# Notebook: a nanobody against a DUF3168 domain-containing protein

The target is a DUF3168 domain-containing protein from Lactobacillales. Residues in both chains are numbered sequentially.

Target sequence: MIKPSITQELYDTIYFNLEKMCYTVYEKLPEEEVPYPFIVMGPIHKRHRNLKTAIGVICDVDIDVWGDSESRFSVDSIIDEIDSVTRINTDSWKFIKRINESDCQILHDNSTDHDLLHGVMSLVFESR

Starting nanobody, the first parent: EVQLVESGGGLVQAGGSLRLSCVASGIKRKPIGGAWYRQPPGNERDWVATIRRVGPRVADSVKGRFTVSRDNAKNTLYLQMNSLEPEDTATYYCWDLQENIWGQGTLVTVSS

All structures and outcomes here are computed, not measured, so experiments could show different binding.

## CDR1 and CDR2, with a first look at CDR3

Step 1: G33F + T50I + E99V. This variant is predicted to be a much weaker binder than the parent, which stays. In the parent, binder G33 (CDR1) makes a backbone H-bond to target E81. T50 (CDR2) H-bonds to the backbone of K20 and packs on M21, while E99 (CDR3) forms a salt bridge with R87 and a backbone H-bond to N89. The variant has no reliable modelled placement, so its new contacts can't be read. Valine can't replace the charge that E99 offers R87, which may be part of the loss, but the three changes aren't separated.

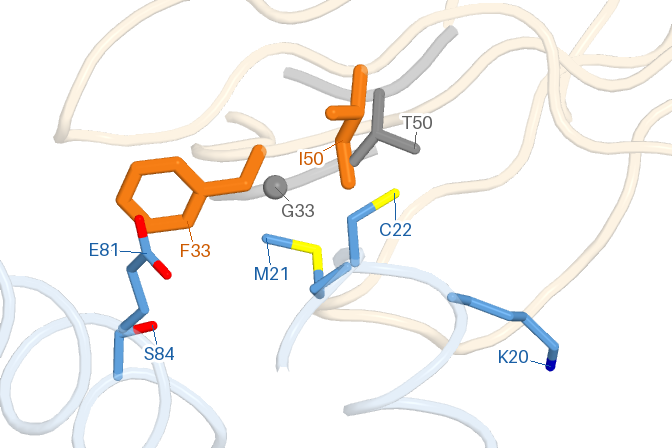
Close-up of G33F and T50I, with the old side chains gray, the new ones orange and target residues K20, M21, C22, E81 and S84 blue. Only one of the repeated predictions is pictured each time, with dashes for its possible hydrogen bonds; the text counts only contacts that most of the models share.

Step 2: R29Y. Binding of the target after this change is predicted to improve, and Y29 is carried forward in the new parent. Binder R29, in CDR1, sits close to target R87, positive charge facing positive charge. Y29 instead H-bonds to R87 and packs against it. Removing the repulsion probably helps.

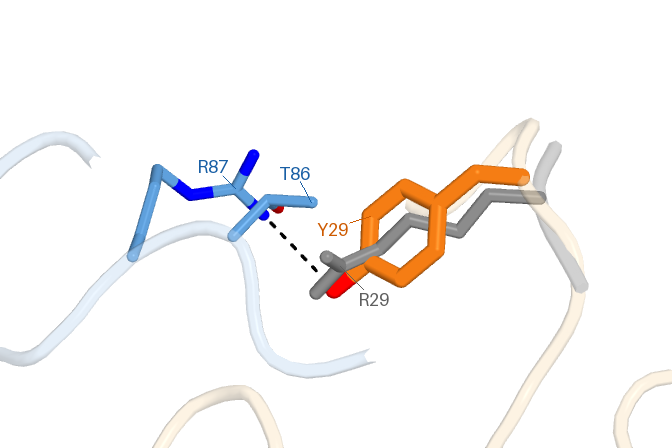
Close-up of R29Y beside target residues T86 and R87.

Step 3: R53K. With this change in place, the binder plausibly binds the target about the same, and the parent keeps R53. This CDR2 arginine packs on target S77, D80 and E81, forms a salt bridge with D80 and makes a backbone H-bond to E81. K53 keeps every one of these contacts. Both side chains are positively charged, which likely explains the tie.

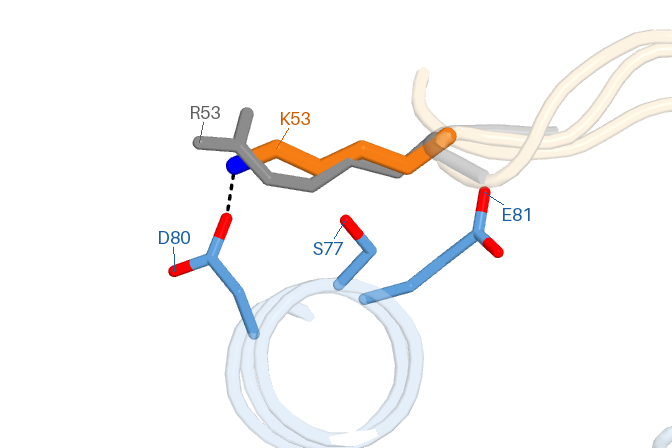
Close-up of R53K beside target residues S77, D80 and E81.

## Around position 97

Step 4: I32L + L97T. If this pair is made, predicted binding is likely to be far poorer, so the parent stays. Binder I32 (CDR1) packs on target S84 and V85, and L97 (CDR3) packs on M21 and V85. The variant gets no trustworthy placement. Threonine is smaller and more polar than leucine, which may suit the nonpolar M21 and V85 less well, though the pair leaves the blame unassigned.

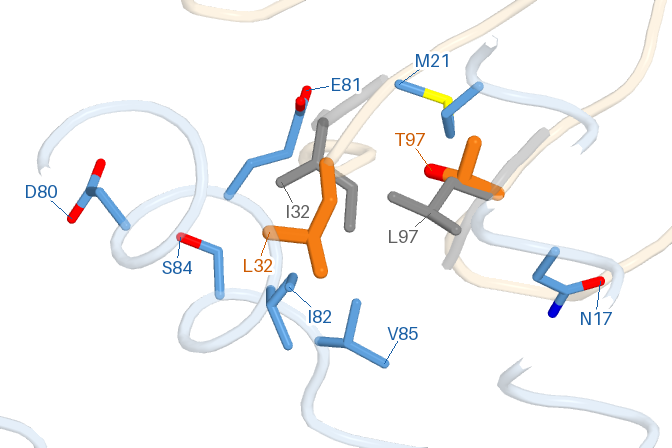
Close-up of I32L and L97T, the variant laid onto the earlier design's pose, with target residues N17, M21, D80, E81, I82, S84 and V85.

Step 5: Y29W + R52Y + W95S. Swap these in and the binder ends up, by prediction, much weaker; the parent stays. In the parent, Y29 contacts target R87. R52 (CDR2) packs on M21 and Y23 and H-bonds to the backbone of C22, and W95 (CDR3) packs on N17, K20 and M21. The variant is modelled in a different pose: Y52 now meets target L29, W66, D109 and S111, while W29 and S95 hold no steady contact. Serine lacks tryptophan's broad aromatic surface, a plausible contributor, but no single change can be blamed.

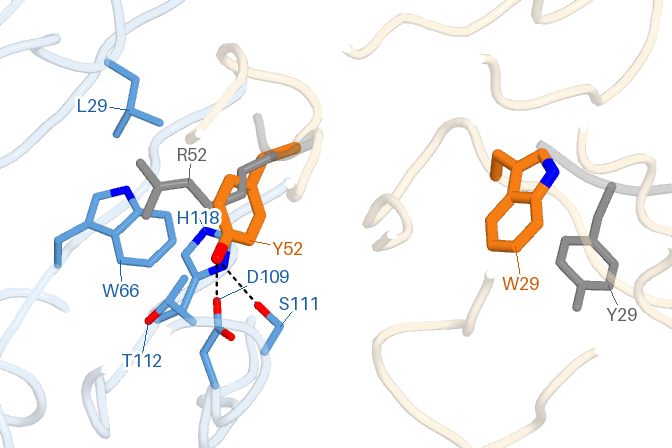
Close-up of Y29W and R52Y, the old binder laid onto the new pose, with target residues L29, W66, D109, S111, T112 and H118.

Step 6: L97F. This variant is predicted to keep its affinity, roughly level with the parent, which retains L97. The larger F97 reaches target N17, L18 and E81 as well as M21 and V85. Binder R52 and R57 also gain packing on C22, and N100 gains an H-bond to N17. Against that, I32 loses V85, V54 loses S77, and Q98 loses its H-bond to the backbone of T86. Gains and losses may simply cancel.

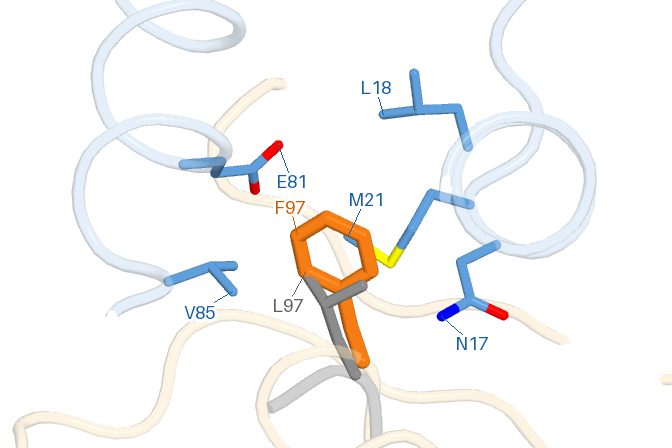
Close-up of L97F beside target residues N17, L18, M21, E81 and V85.

Step 7: G34M + V54A + L97F. This variant is predicted to be a stronger binder than the parent, and all three changes are carried forward. F97 packs on target N17, L18, M21, V85 and I88, and its backbone H-bonds to N17. At position 34 (CDR1), methionine touches M21 only lightly, as glycine did. In CDR2, A54 gives up V54's packing on S74 and keeps a faint touch on S77. Elsewhere, R52 gains an H-bond to the backbone of M21, Y37 gains one to the backbone of K20, and R53 packs on S84, while N100 stops packing on N17. Since L97F alone came out level, the gain belongs to the combination, and the contacts don't show which partner matters.

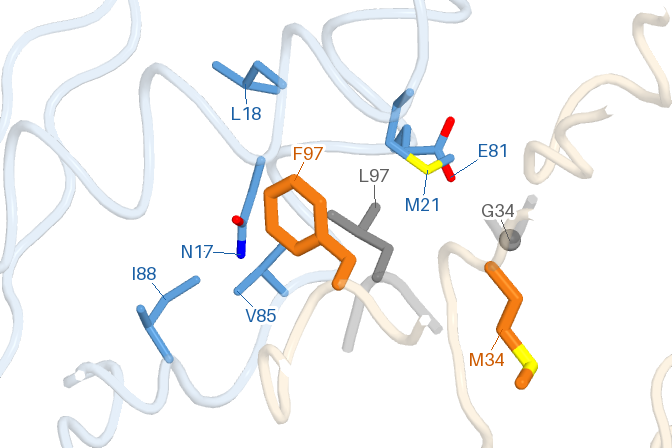
Close-up of G34M and L97F beside target residues N17, L18, M21, E81, V85 and I88.

## The CDR3 tip, positions 98 and 100

Step 8: V58Y + N100Y. Binding of the target after this pair is predicted to deteriorate badly, and the parent stays. Binder V58 (CDR2) has no steady target contact, while N100 (CDR3) packs on target T13. Neither tyrosine can be placed dependably. Tyrosine is far bulkier than asparagine and may crowd position 100, but this step can't separate the two.

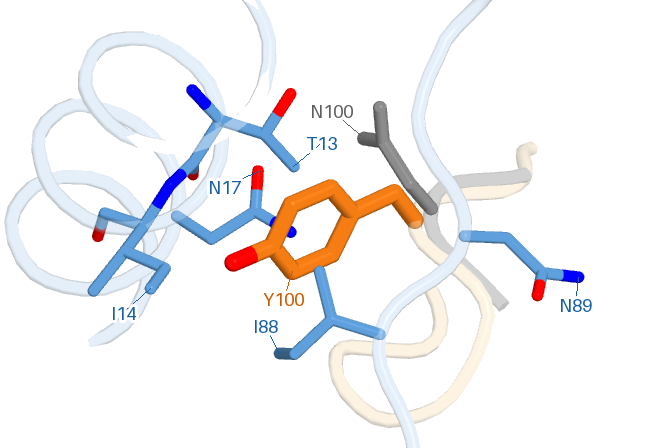
Close-up of N100Y, the variant laid onto the earlier design's pose, with target residues T13, I14, N17, I88 and N89.

Step 9: N100Y. With this change alone, the binder plausibly binds the target much worse, and the parent keeps N100. The packing on target T13 is again the contact at stake, and again the model finds no dependable arrangement. This isolates position 100: tyrosine there is enough for a large predicted loss, and its size is the likely reason.

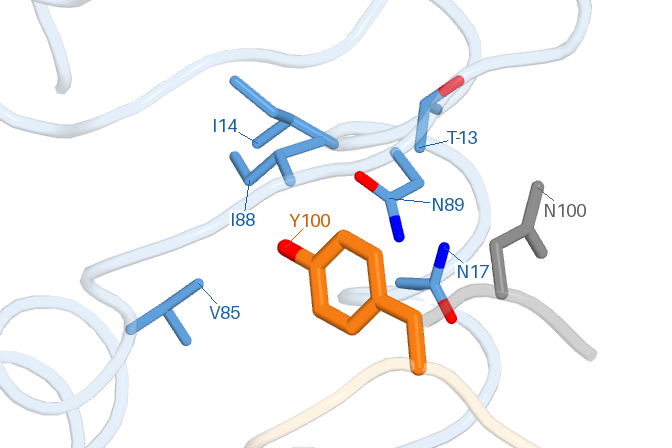
Close-up of N100Y beside target residues T13, I14, N17, V85, I88 and N89.

Step 10: G33V + N100Y. If both are made, predicted binding is likely to be far poorer, and the parent stays. Binder G33 lightly touches target M21 and E81, and N100 packs on T13; the variant's own contacts are too uncertain to read. N100Y already accounts for a large loss, so nothing can be learned here about G33V.

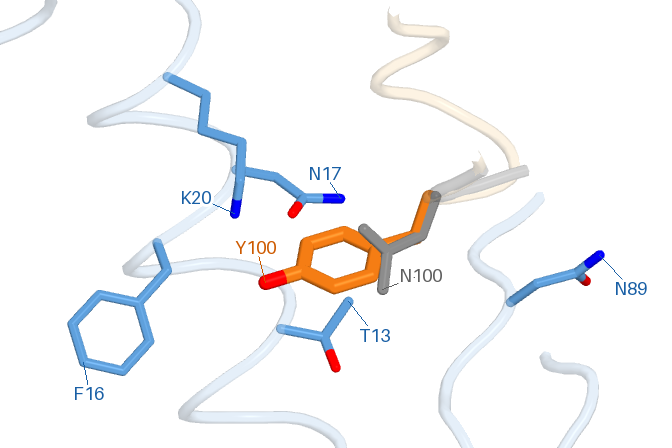
Close-up of N100Y, the variant laid onto the earlier design's pose, with target residues T13, F16, N17, K20 and N89.

Step 11: Q98Y. Swap it in and the binder ends up, by prediction, much weaker; the parent keeps Q98. This CDR3 glutamine is richly connected: it packs on target V85 and R87, H-bonds to T86 and to the backbone of T86 and R87, and pairs backbone to backbone with N89. Y98 instead H-bonds to E81 and packs on S84 and V85. Binder I32 loses S84 and V85, and Y29 loses R87. New packing by A54 on F73, F97 on E81 and N100 on N17 doesn't make up for it. The lost polar links are the likely cause.

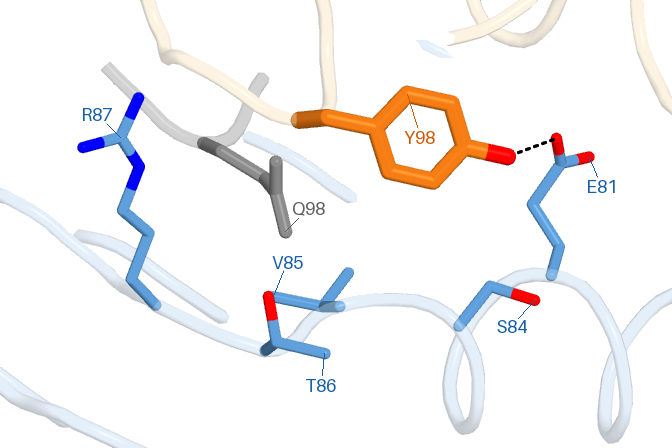
Close-up of Q98Y beside target residues E81, S84, V85, T86 and R87.

Step 12: I32L + Q98M. This variant is predicted to lose a great deal of affinity, and the parent stays. M98 only grazes target V85 and R87, and L32 only grazes E81 and S84, where I32 had packed on S84 and V85. Binder R53 also loses its salt bridge with D80 and its packing on S84, and Y29 its packing on R87; N100 gains packing on N17. Methionine's nonpolar side chain can't replace glutamine's H-bonds, a plausible reason, though I32L may contribute.

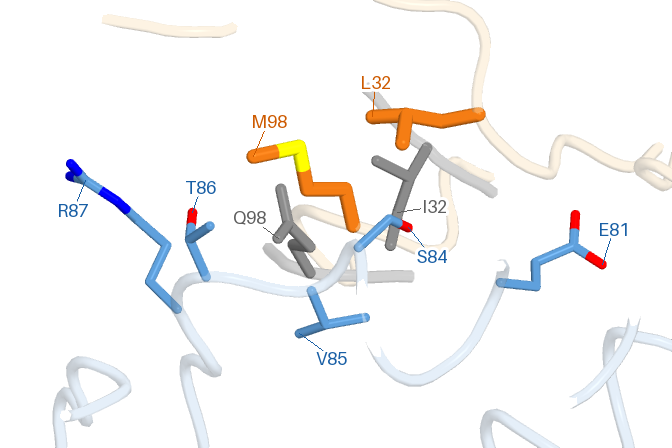
Close-up of I32L and Q98M beside target residues E81, S84, V85, T86 and R87.

## CDR1 against M21 and E81

Step 13: G33V. This variant is predicted to be a much weaker binder than the parent, which keeps G33. The glycine brushes target M21 and E81, and the valine version has no credible placement. Glycine has no side chain, so even valine's modest bulk may be too much here.

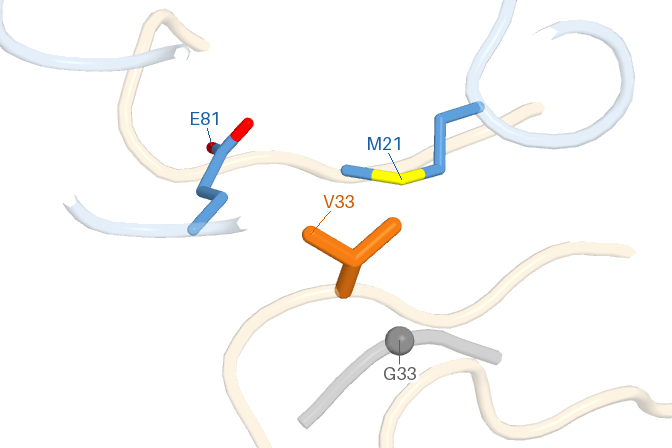
Close-up of G33V beside target residues M21 and E81.

Step 14: Y29L + G33V + N100Y. Binding of the target after these changes is predicted to deteriorate severely, and the parent stays. Y29 packs on target R87, G33 touches M21 and E81, and N100 packs on T13; none of the replacements can be located with confidence. G33V and N100Y each bring a large predicted loss alone, so the effect of Y29L stays hidden.

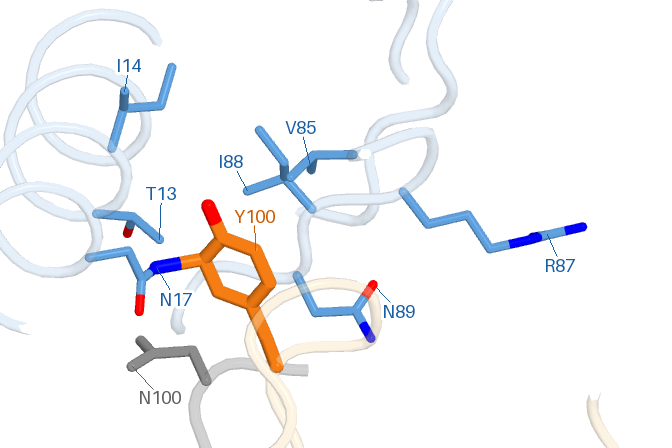
Close-up of N100Y beside target residues T13, I14, N17, V85, R87, I88 and N89.

Step 15: I32K + G33V. With this pair in place, the binder plausibly binds the target much worse, and the parent stays. Here the contacts are readable. K32 packs on target D80, E81 and S84 and forms a salt bridge with D80, V33 packs on M21 and E81, and binder R53 gains F73, S77 and a salt bridge with D76. In exchange, Y29 loses R87, R52 loses M21, and Y37 loses its H-bond to the backbone of K20. The added charge pairing evidently doesn't offset the cost of G33V; I32K alone remains untested.

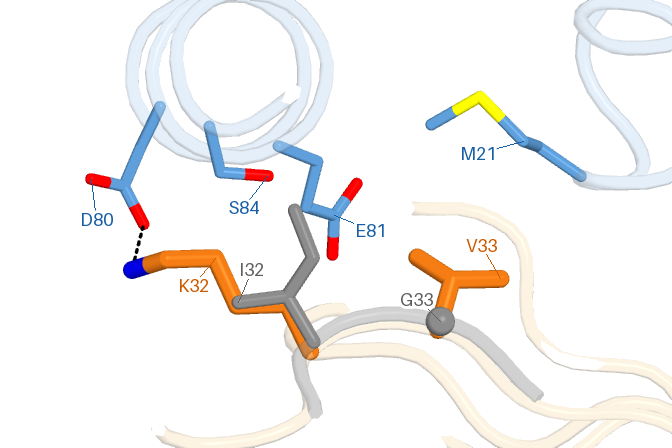
Close-up of I32K and G33V, the old binder laid onto the new pose, with target residues M21, D80, E81 and S84.

## CDR2 and CDR3 together

Step 16: A54L + N100D. If this pair is made, predicted binding is likely to be better, and both changes are carried forward. L54 packs on target F73, S74, S77 and I78, where A54 barely reached S77. D100 gives up T13 but H-bonds to N17 and to the backbone of N89, adds a backbone H-bond to N89, and packs on I88 and N89. Binder I32 shifts its packing from V85 to E81, T50 regains its H-bond to the backbone of K20, and R53 packs on S77; Y29 loses R87, and Y37 its H-bond to K20's backbone. Leucine's larger nonpolar surface probably helps, but the credit is shared.

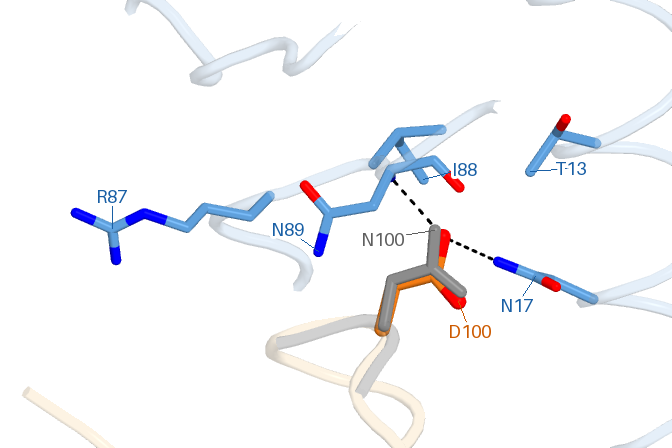
Close-up of N100D, the old binder laid onto the new pose, with target residues T13, N17, R87, I88 and N89.

Step 17: F97G + I101V. Swap these in and the binder ends up, by prediction, much weaker; the parent stays. F97 packs on target N17, L18, M21, E81, I82 and V85, whereas G97 only skims V85. I101, also in CDR3, goes from a light touch on N89 to no steady contact. Binder I32 loses E81, R52 loses M21, and R53 loses its salt bridge with D80. Losing the whole aromatic side chain at 97 is the likelier cause, though the changes came together.

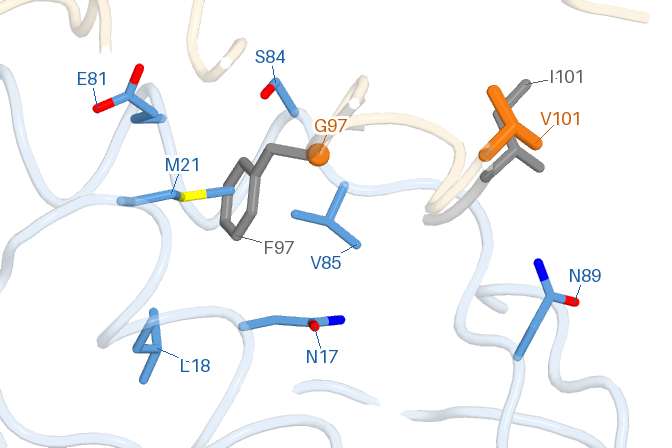
Close-up of F97G and I101V beside target residues N17, L18, M21, E81, S84, V85 and N89.

Step 18: A35D + R52Q. This variant is predicted to lose much of its affinity, and the parent stays. Binder A35 (CDR1) just touches target K20, while R52 packs on M21 and H-bonds to the backbone of M21 and C22. No firm placement emerges for the variant. Aspartate puts a charge where a small nonpolar side chain sat, which may be unwelcome, but the contacts can't divide the loss between the two.

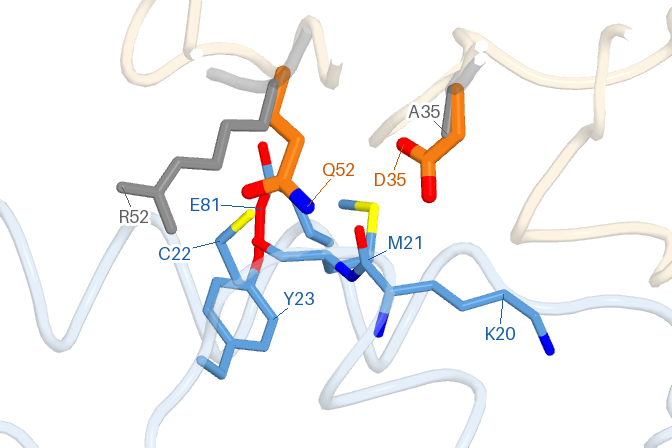
Close-up of A35D and R52Q, the variant laid onto the earlier design's pose, with target residues K20, M21, C22, Y23 and E81.

## The design that stands

The best design is the parent set at step 16. It differs from the start by R29Y, G34M, V54L, L97F and N100D, is predicted to bind far better than the start, and has a confidently modelled interface.

Final nanobody: EVQLVESGGGLVQAGGSLRLSCVASGIKYKPIGMAWYRQPPGNERDWVATIRRLGPRVADSVKGRFTVSRDNAKNTLYLQMNSLEPEDTATYYCWDFQEDIWGQGTLVTVSS

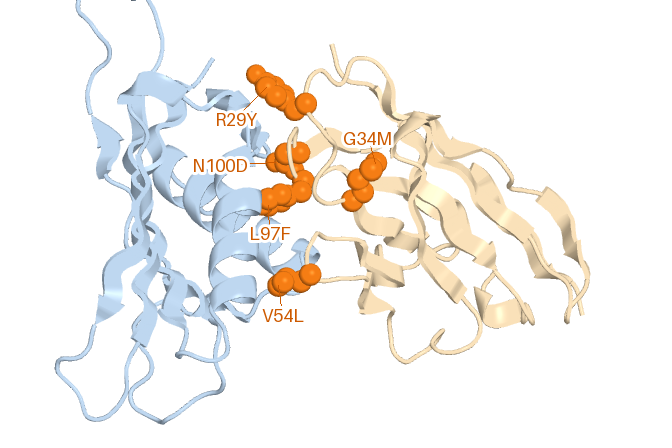
The whole final complex, with the target pale blue, the binder pale orange and the side chains that differ from the start shown as orange spheres.

## What this target wants from a binder

The predictions favor a large nonpolar residue at binder position 97, over target N17, L18, M21 and V85. Leucine and phenylalanine rank level when swapped alone, while threonine and glycine appear only in losing combinations. Beside it, W95 packs on N17, K20 and M21 and looks worth keeping, though its one replacement was never isolated.

Position 98 favors glutamine, which links to the T86 and R87 strand; tyrosine alone costs a lot. Position 99 favors an acid facing R87, on thinner evidence. Position 100 favors a small polar residue, asparagine or aspartate, near N17 and N89, and tyrosine is to be avoided.

In CDR1, position 33 favors glycine, since valine alone brings a large predicted loss. Position 29 favors tyrosine over arginine, which would face R87 with like charge. In CDR2, position 53 favors a positive charge for D80, and arginine and lysine serve equally. R52 reaches the backbone of M21 and C22 and appears best left alone, though it was replaced only alongside other changes. Leucine at 54 suits the patch around F73 and I78, with its share of the gain still unproven.